# Antibody side chains against the thioesterase YciA

The target is the bacterial acyl-CoA thioester hydrolase YciA: MSDDMPQPACGAHLRTVALPRDANASGDIFGGWTLSQMDLAGGTFAAAHSAKRVVTVRIDAVEFLKPVSVGDDVSVFCELEHEGDTSIAVRIEVWARVRTGDAPHKVTEGVFRYVAVGDDGKPTTES

The starting antibody Fv, numbered sequentially along its heavy (H:) and light (L:) chains: VH: QVKLVQSGAEVKKPGASVKVSCKASGYNITDYWTAWVRQAPGQGLEWIGEILDKYGVANYAQKFQGRATMTADTSTSTVYMELSSLRSEDTAVYYCARVPIRGTEFDVWGQGTTVTVSS VL: DIQMTQSPSSLSASVGDRVTITCQASQDIRKLLNWYQQKPGKAPKLLIYYASSLQSGVPSRFSGSGSGTDYTFTISSLQPEDIATYYCQQYPGDIFTFGGGTKVEIK

Every structure and every effect on binding described here is computed, not measured.

## The heavy- and light-chain loops

The first variant is H:Y55R/L:L32F. In CDR-H2, H:Y55 lies against target V55 and V57, while L:L32 in CDR-L1 meets target D60 and A61 (target residues carry no prefix). Adding these edits should make predicted binding much weaker than for the parent sequence, the best design so far.

No reliable bound structure emerges. Arginine may be a poor partner for valines, or phenylalanine may crowd its site, but the two effects cannot be separated.

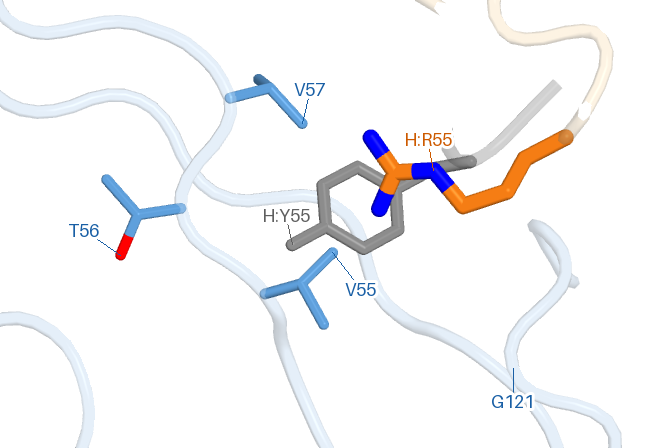
H:Y55R is laid onto the parent's pose near target V55, T56 and V57, with the old side chain gray, the new one orange and target residues blue. Dashes in these pictures mark polar contacts in a single prediction; only those that persist from model to model count as bonds in the text.

L:G93L/L:F96Q changes CDR-L3, where the backbone of L:G93 hydrogen-bonds to target R113 and L:F96 rests on R58. For binding to the target, the pair is predicted to be strongly detrimental.

The antibody cannot be placed with confidence. An aromatic ring offers arginine a broad, flat surface that glutamine may fail to replace, although the added leucine could also contribute.

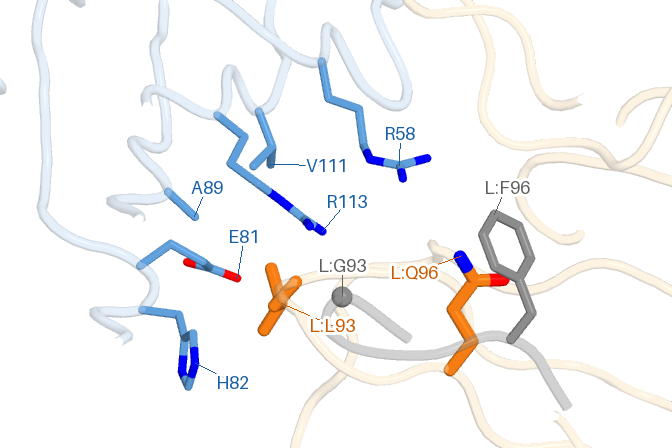
L:G93L/L:F96Q is shown near target R58, H82 and R113.

H:R102S shortens a CDR-H3 side chain that leans on target I59. Assuming the binder acquires it, the complex is expected to be far less stable.

The new contacts are uncertain. Arginine has a hydrocarbon stem beneath its charged tip, and that stem probably covers the nonpolar I59 in a way serine cannot.

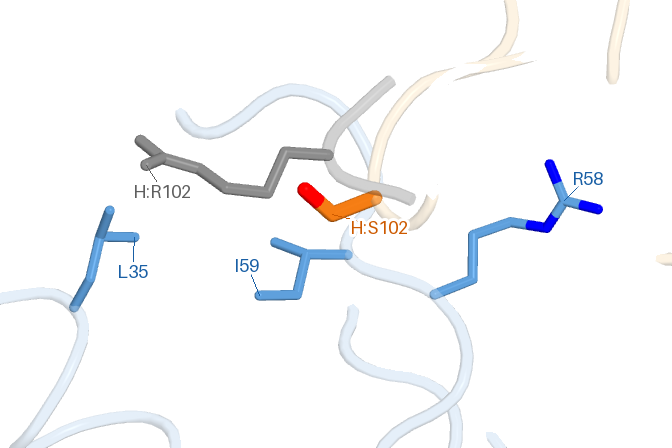
H:R102S is overlaid on the parent's pose beside target L35, R58 and I59.

In H:V57F/H:G103L, the original valine touches target V115, and the glycine makes a backbone-to-backbone hydrogen bond with I59. These edits should greatly weaken modelled binding, so the starting design remains the parent sequence.

No dependable binding geometry is found. Both edits add bulk, and either might hold the backbones too far apart to pair.

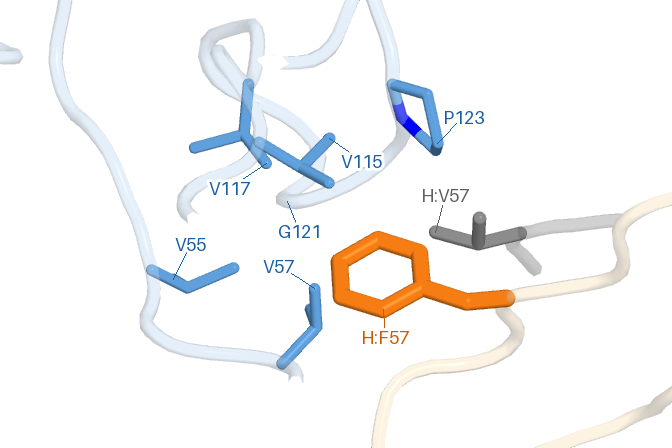
H:V57F is shown among target V55, V57, V115 and P123.

H:E105Q/L:G93R removes a CDR-H3 charge that has no lasting target contact and replaces the glycine whose backbone bonds to target R113. The combination is predicted to be beneficial for binding, and it becomes the parent sequence.

L:R93 now lies against target H82 in place of that backbone bond, and neighbouring L:D94 gains a hydrogen bond to S87. H:Q105 still has no steady partner. The new light-chain contacts are a plausible cause, but removing the heavy-chain charge may matter too. Evidently, L:93 need not be glycine.

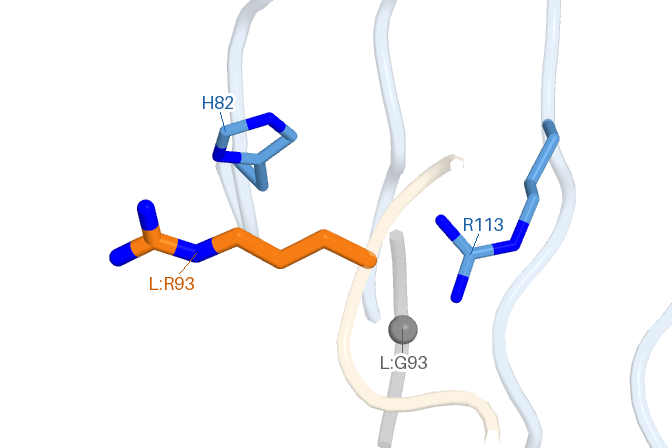
L:G93R is shown with target H82 and R113.

H:Y55E/L:L32V replaces the tyrosine over target V55 and V57 and the leucine that, in this parent, touches D60. With these edits, the computed complex is much less stable.

It has no trustworthy arrangement. Both charges tried at H:55 accompany large losses, suggesting that the valines prefer an uncharged ring. Each variant also alters L:L32, however, so that leucine could equally be responsible.

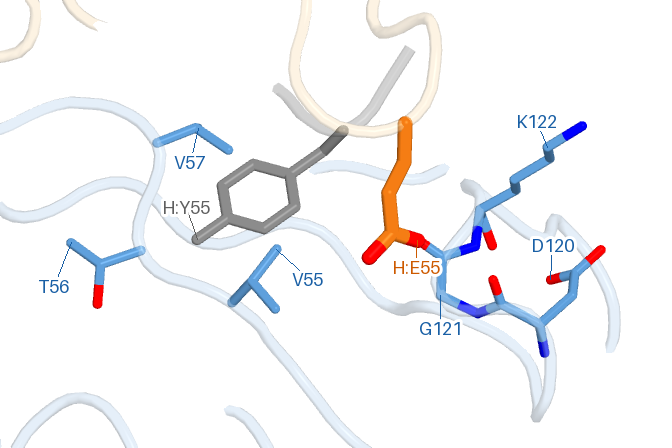
H:Y55E is superimposed on the parent's pose near target V55, V57 and K122.

## The surface around target R58 and I59

H:V99A/H:R102I edits CDR-H3, where H:V99 only grazes target R58 and H:R102 covers I59. Adding the pair should make predicted binding tighter, and both edits are carried forward.

H:I102 keeps the contact with I59, while H:A99 has no persistent one. H:I101 gains packing against target V57, and H:T104 against D60. L:R30 is no longer near the like charge of R113, though L:Y91 loses its hydrogen bond to that residue. Isoleucine plausibly covers I59 without bringing a charge along, while the smaller alanine may let the loop settle. Neither can be credited alone.

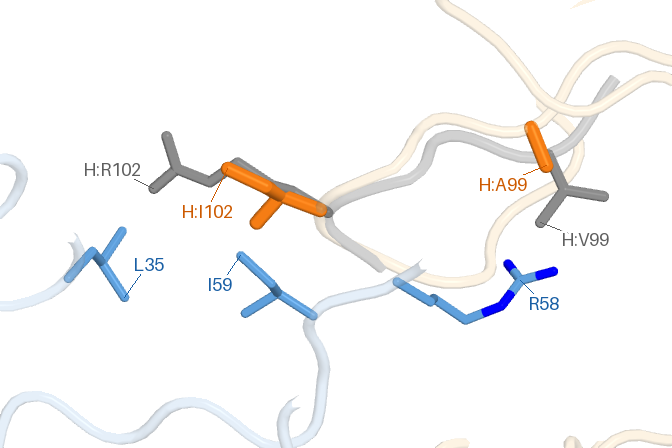
H:V99A/H:R102I is shown beside target L35, R58 and I59.

L:F96A removes the ring that rests on target R58. The edit is predicted to be detrimental to binding and is not kept.

Alanine makes no steady contact, and L:Y91 stops packing against R113. A new hydrogen bond from the L:P92 backbone to R113 apparently does not make up for the lost surface.

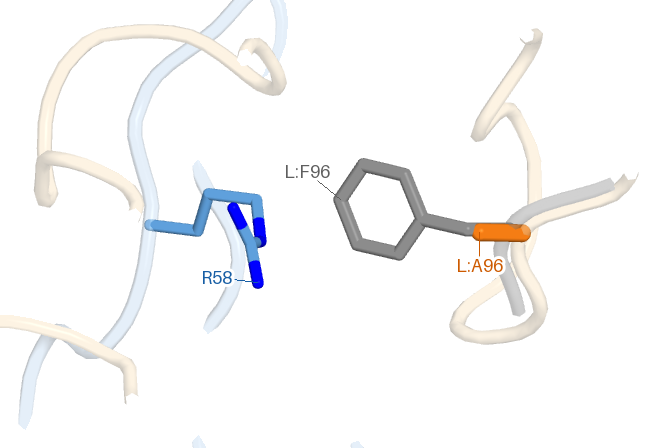
L:F96A is shown next to target R58.

L:F96G removes that same side chain from beside R58 entirely. If the binder acquires it, the complex is expected to be far less stable.

Again the contact with R58 disappears, along with the packing of L:Y91 on R113. The lost contacts alone do not explain why glycine fares worse than alanine; a larger cavity or a more flexible loop might.

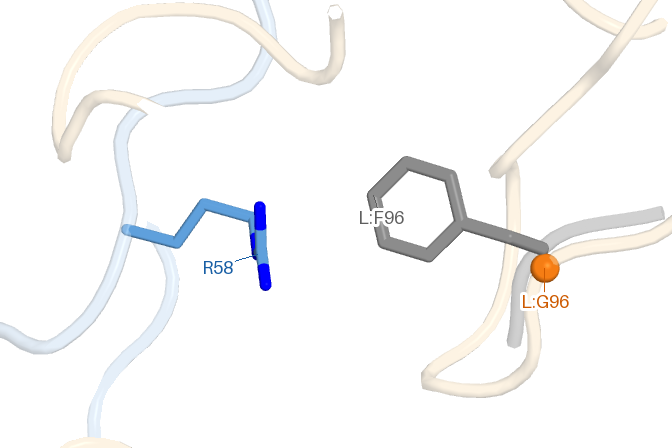
L:F96G is shown next to target R58.

H:I102A/L:Y50W trims the isoleucine on target I59 and enlarges a CDR-L2 tyrosine that lies against A61 and E63, hydrogen-bonding to the latter. Together, these edits should make computed binding much weaker.

No convincing bound structure results. Alanine may leave I59 uncovered, while tryptophan lacks the tyrosine hydroxyl and needs more room. Either could account for the loss.

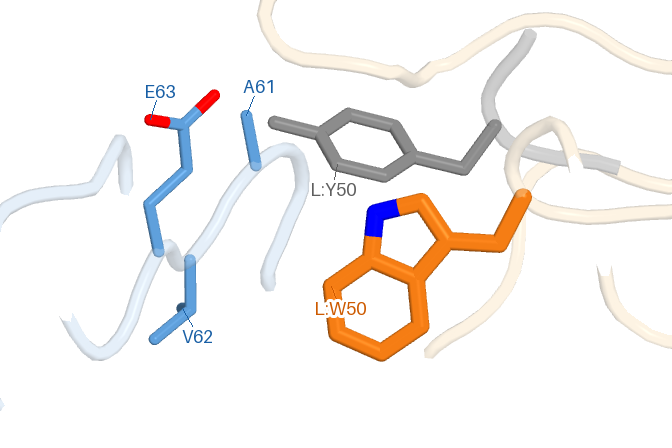
L:Y50W is shown with target A61, V62 and E63.

H:I102Q changes only the residue covering target I59. For binding, it is predicted to be severely detrimental.

The antibody's position is uncertain. Glutamine is similar in size to isoleucine, so polarity is the likely problem: its amide follows a shorter hydrocarbon stretch than arginine offers.

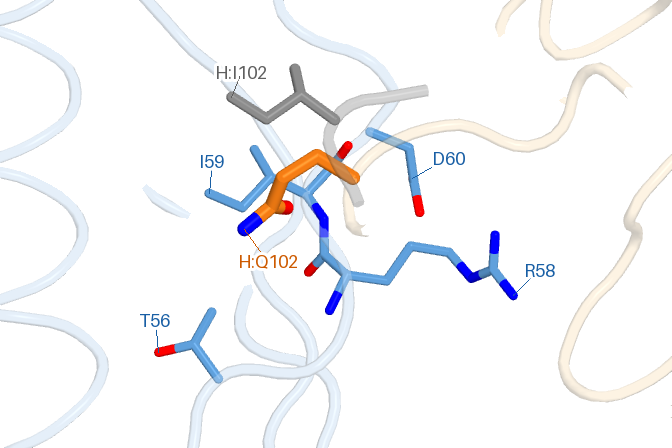
H:I102Q is laid onto the parent's pose near target R58, I59 and D60.

The next variant is H:I101F/L:D94E. H:I101 touches target V57 and pairs its backbone with I59, while L:D94 hydrogen-bonds to S87 and forms a salt bridge with R113. With both edits, the modelled complex is about as stable as before, and the parent sequence is retained.

H:F101 spreads across target T56, V57, R58 and I59 and keeps the backbone bond. L:E94 holds S87 but loses the salt bridge. Elsewhere, H:Y55 gains contact with V57, H:G103 and L:Y91 engage D60, and L:L32 leaves A61. Gains and losses may cancel, so a wider footprint is not necessarily an advantage.

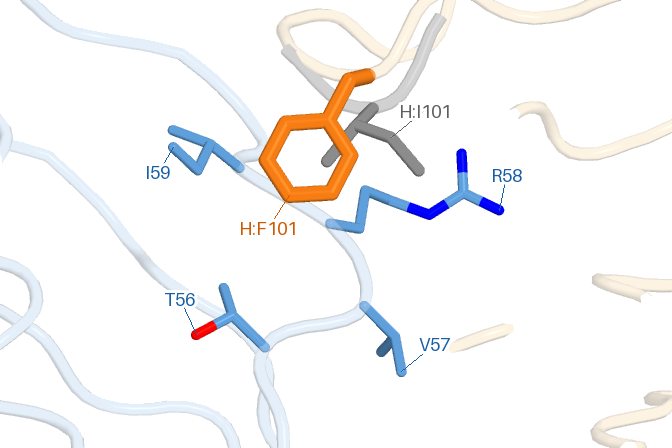
H:I101F is shown along target T56, V57, R58 and I59.

H:I102W puts a large aromatic group in place of the isoleucine on target I59. Adding it should make predicted binding far weaker.

No reliable placement is found. Hydrophobicity alone seems insufficient here: the rigid indole probably cannot fit where compact isoleucine or flexible arginine can.

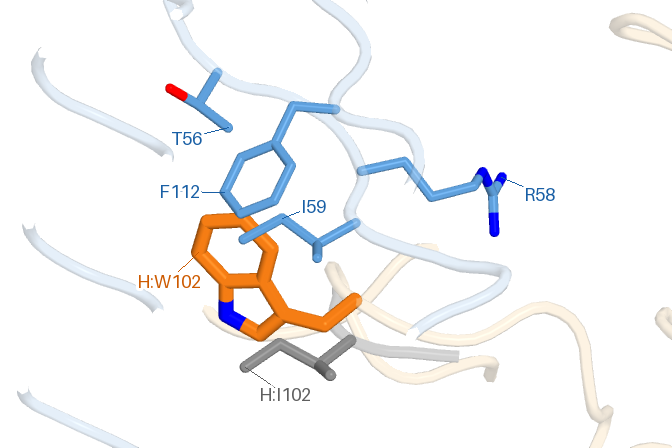
H:I102W is overlaid on the parent's pose near target R58, I59 and F112.

## Loop positions bordering the interface

H:K54R alters a CDR-H2 lysine with no sustained target contact. The edit is predicted to be roughly neutral for binding and is not carried forward.

Arginine finds no steady partner either, although H:I101 loses its contact with target V57. Keeping the same charge outside the interface probably disturbs little.

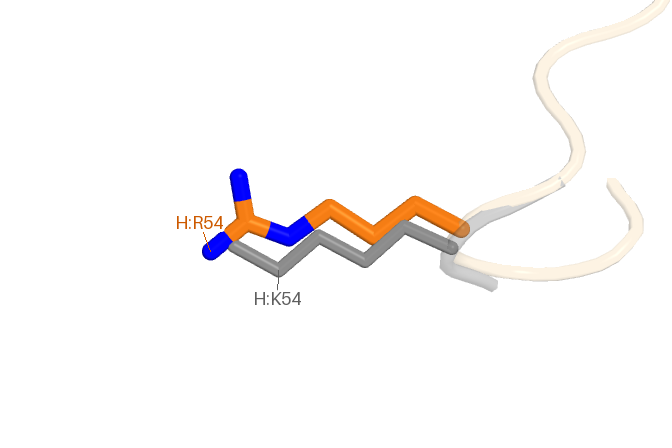
H:K54R is shown with no target residue close enough to draw.

L:P92H replaces a CDR-L3 proline that also lacks a stable target contact. Assuming the binder acquires it, the complex is expected to be more stable, and this variant becomes the parent sequence.

The histidine makes no lasting contact itself, but adjacent L:Y91 switches its hydrogen bond from target R58 to R113. Removing proline's backbone constraint may let the loop sit more comfortably, though the exchanged bond does not clearly explain the gain.

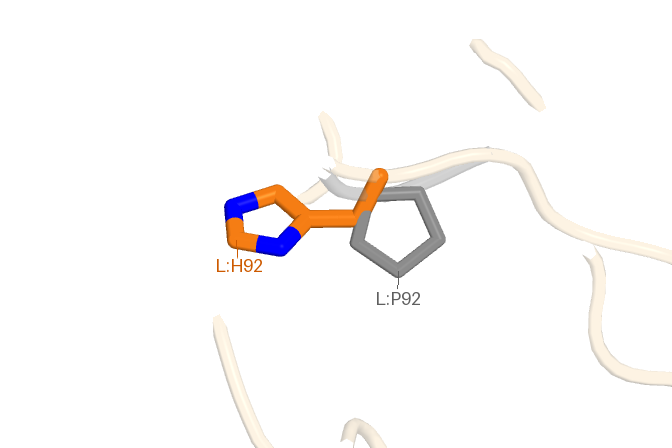
L:P92H is shown with no target residue near enough to appear.

## The whole interface

The best design carries H:V99A/H:R102I/H:E105Q/L:P92H/L:G93R and is predicted to bind far better than the start: VH: QVKLVQSGAEVKKPGASVKVSCKASGYNITDYWTAWVRQAPGQGLEWIGEILDKYGVANYAQKFQGRATMTADTSTSTVYMELSSLRSEDTAVYYCARAPIIGTQFDVWGQGTTVTVSS VL: DIQMTQSPSSLSASVGDRVTITCQASQDIRKLLNWYQQKPGKAPKLLIYYASSLQSGVPSRFSGSGSGTDYTFTISSLQPEDIATYYCQQYHRDIFTFGGGTKVEIK

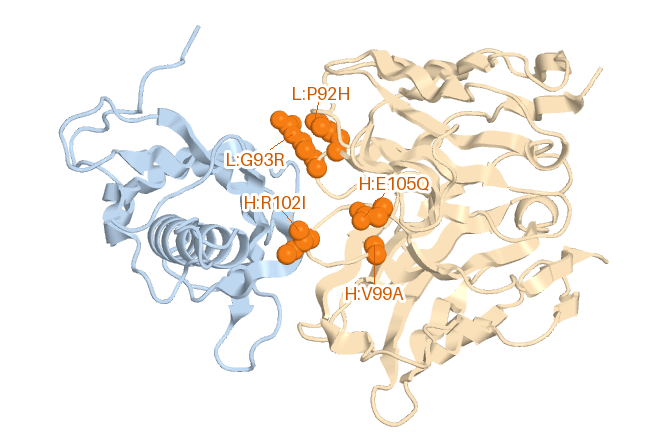
The final complex shows the target in pale blue, the binder in pale orange and side chains that differ from the start as orange spheres.

The predictions favor a binder built around the target strand from V55 to D60. H:I101 and H:G103 pair their backbones with I59, which is best covered by a medium-sized aliphatic side chain at H:102. Target R58 is held by the acidic H:E50 and the rings of H:W33, L:Y91 and L:F96. Single edits give direct support for the preferences at H:102 and L:96; the other roles rest on modelled contacts and, in places, paired edits.

Around this core, H:L52, H:Y55 and H:V57 supply nonpolar surface for target V57, V55 and V115, respectively, and L:L32 covers D60 and A61. The light chain adds polar partners: L:K31 and L:Y50 for E63, L:R30 for E81, L:Y91 for R113, L:R93 for H82 and L:D94 for S87. Just outside the contact surface, histidine is favored over proline at L:92.

The predictions argue against serine, glutamine or tryptophan at H:102 and against removing the ring at L:96. Less certainly, because the edits come in pairs, they disfavor a charge at H:55, replacement of L:L32 or L:Y50, and extra bulk at H:57 or H:103.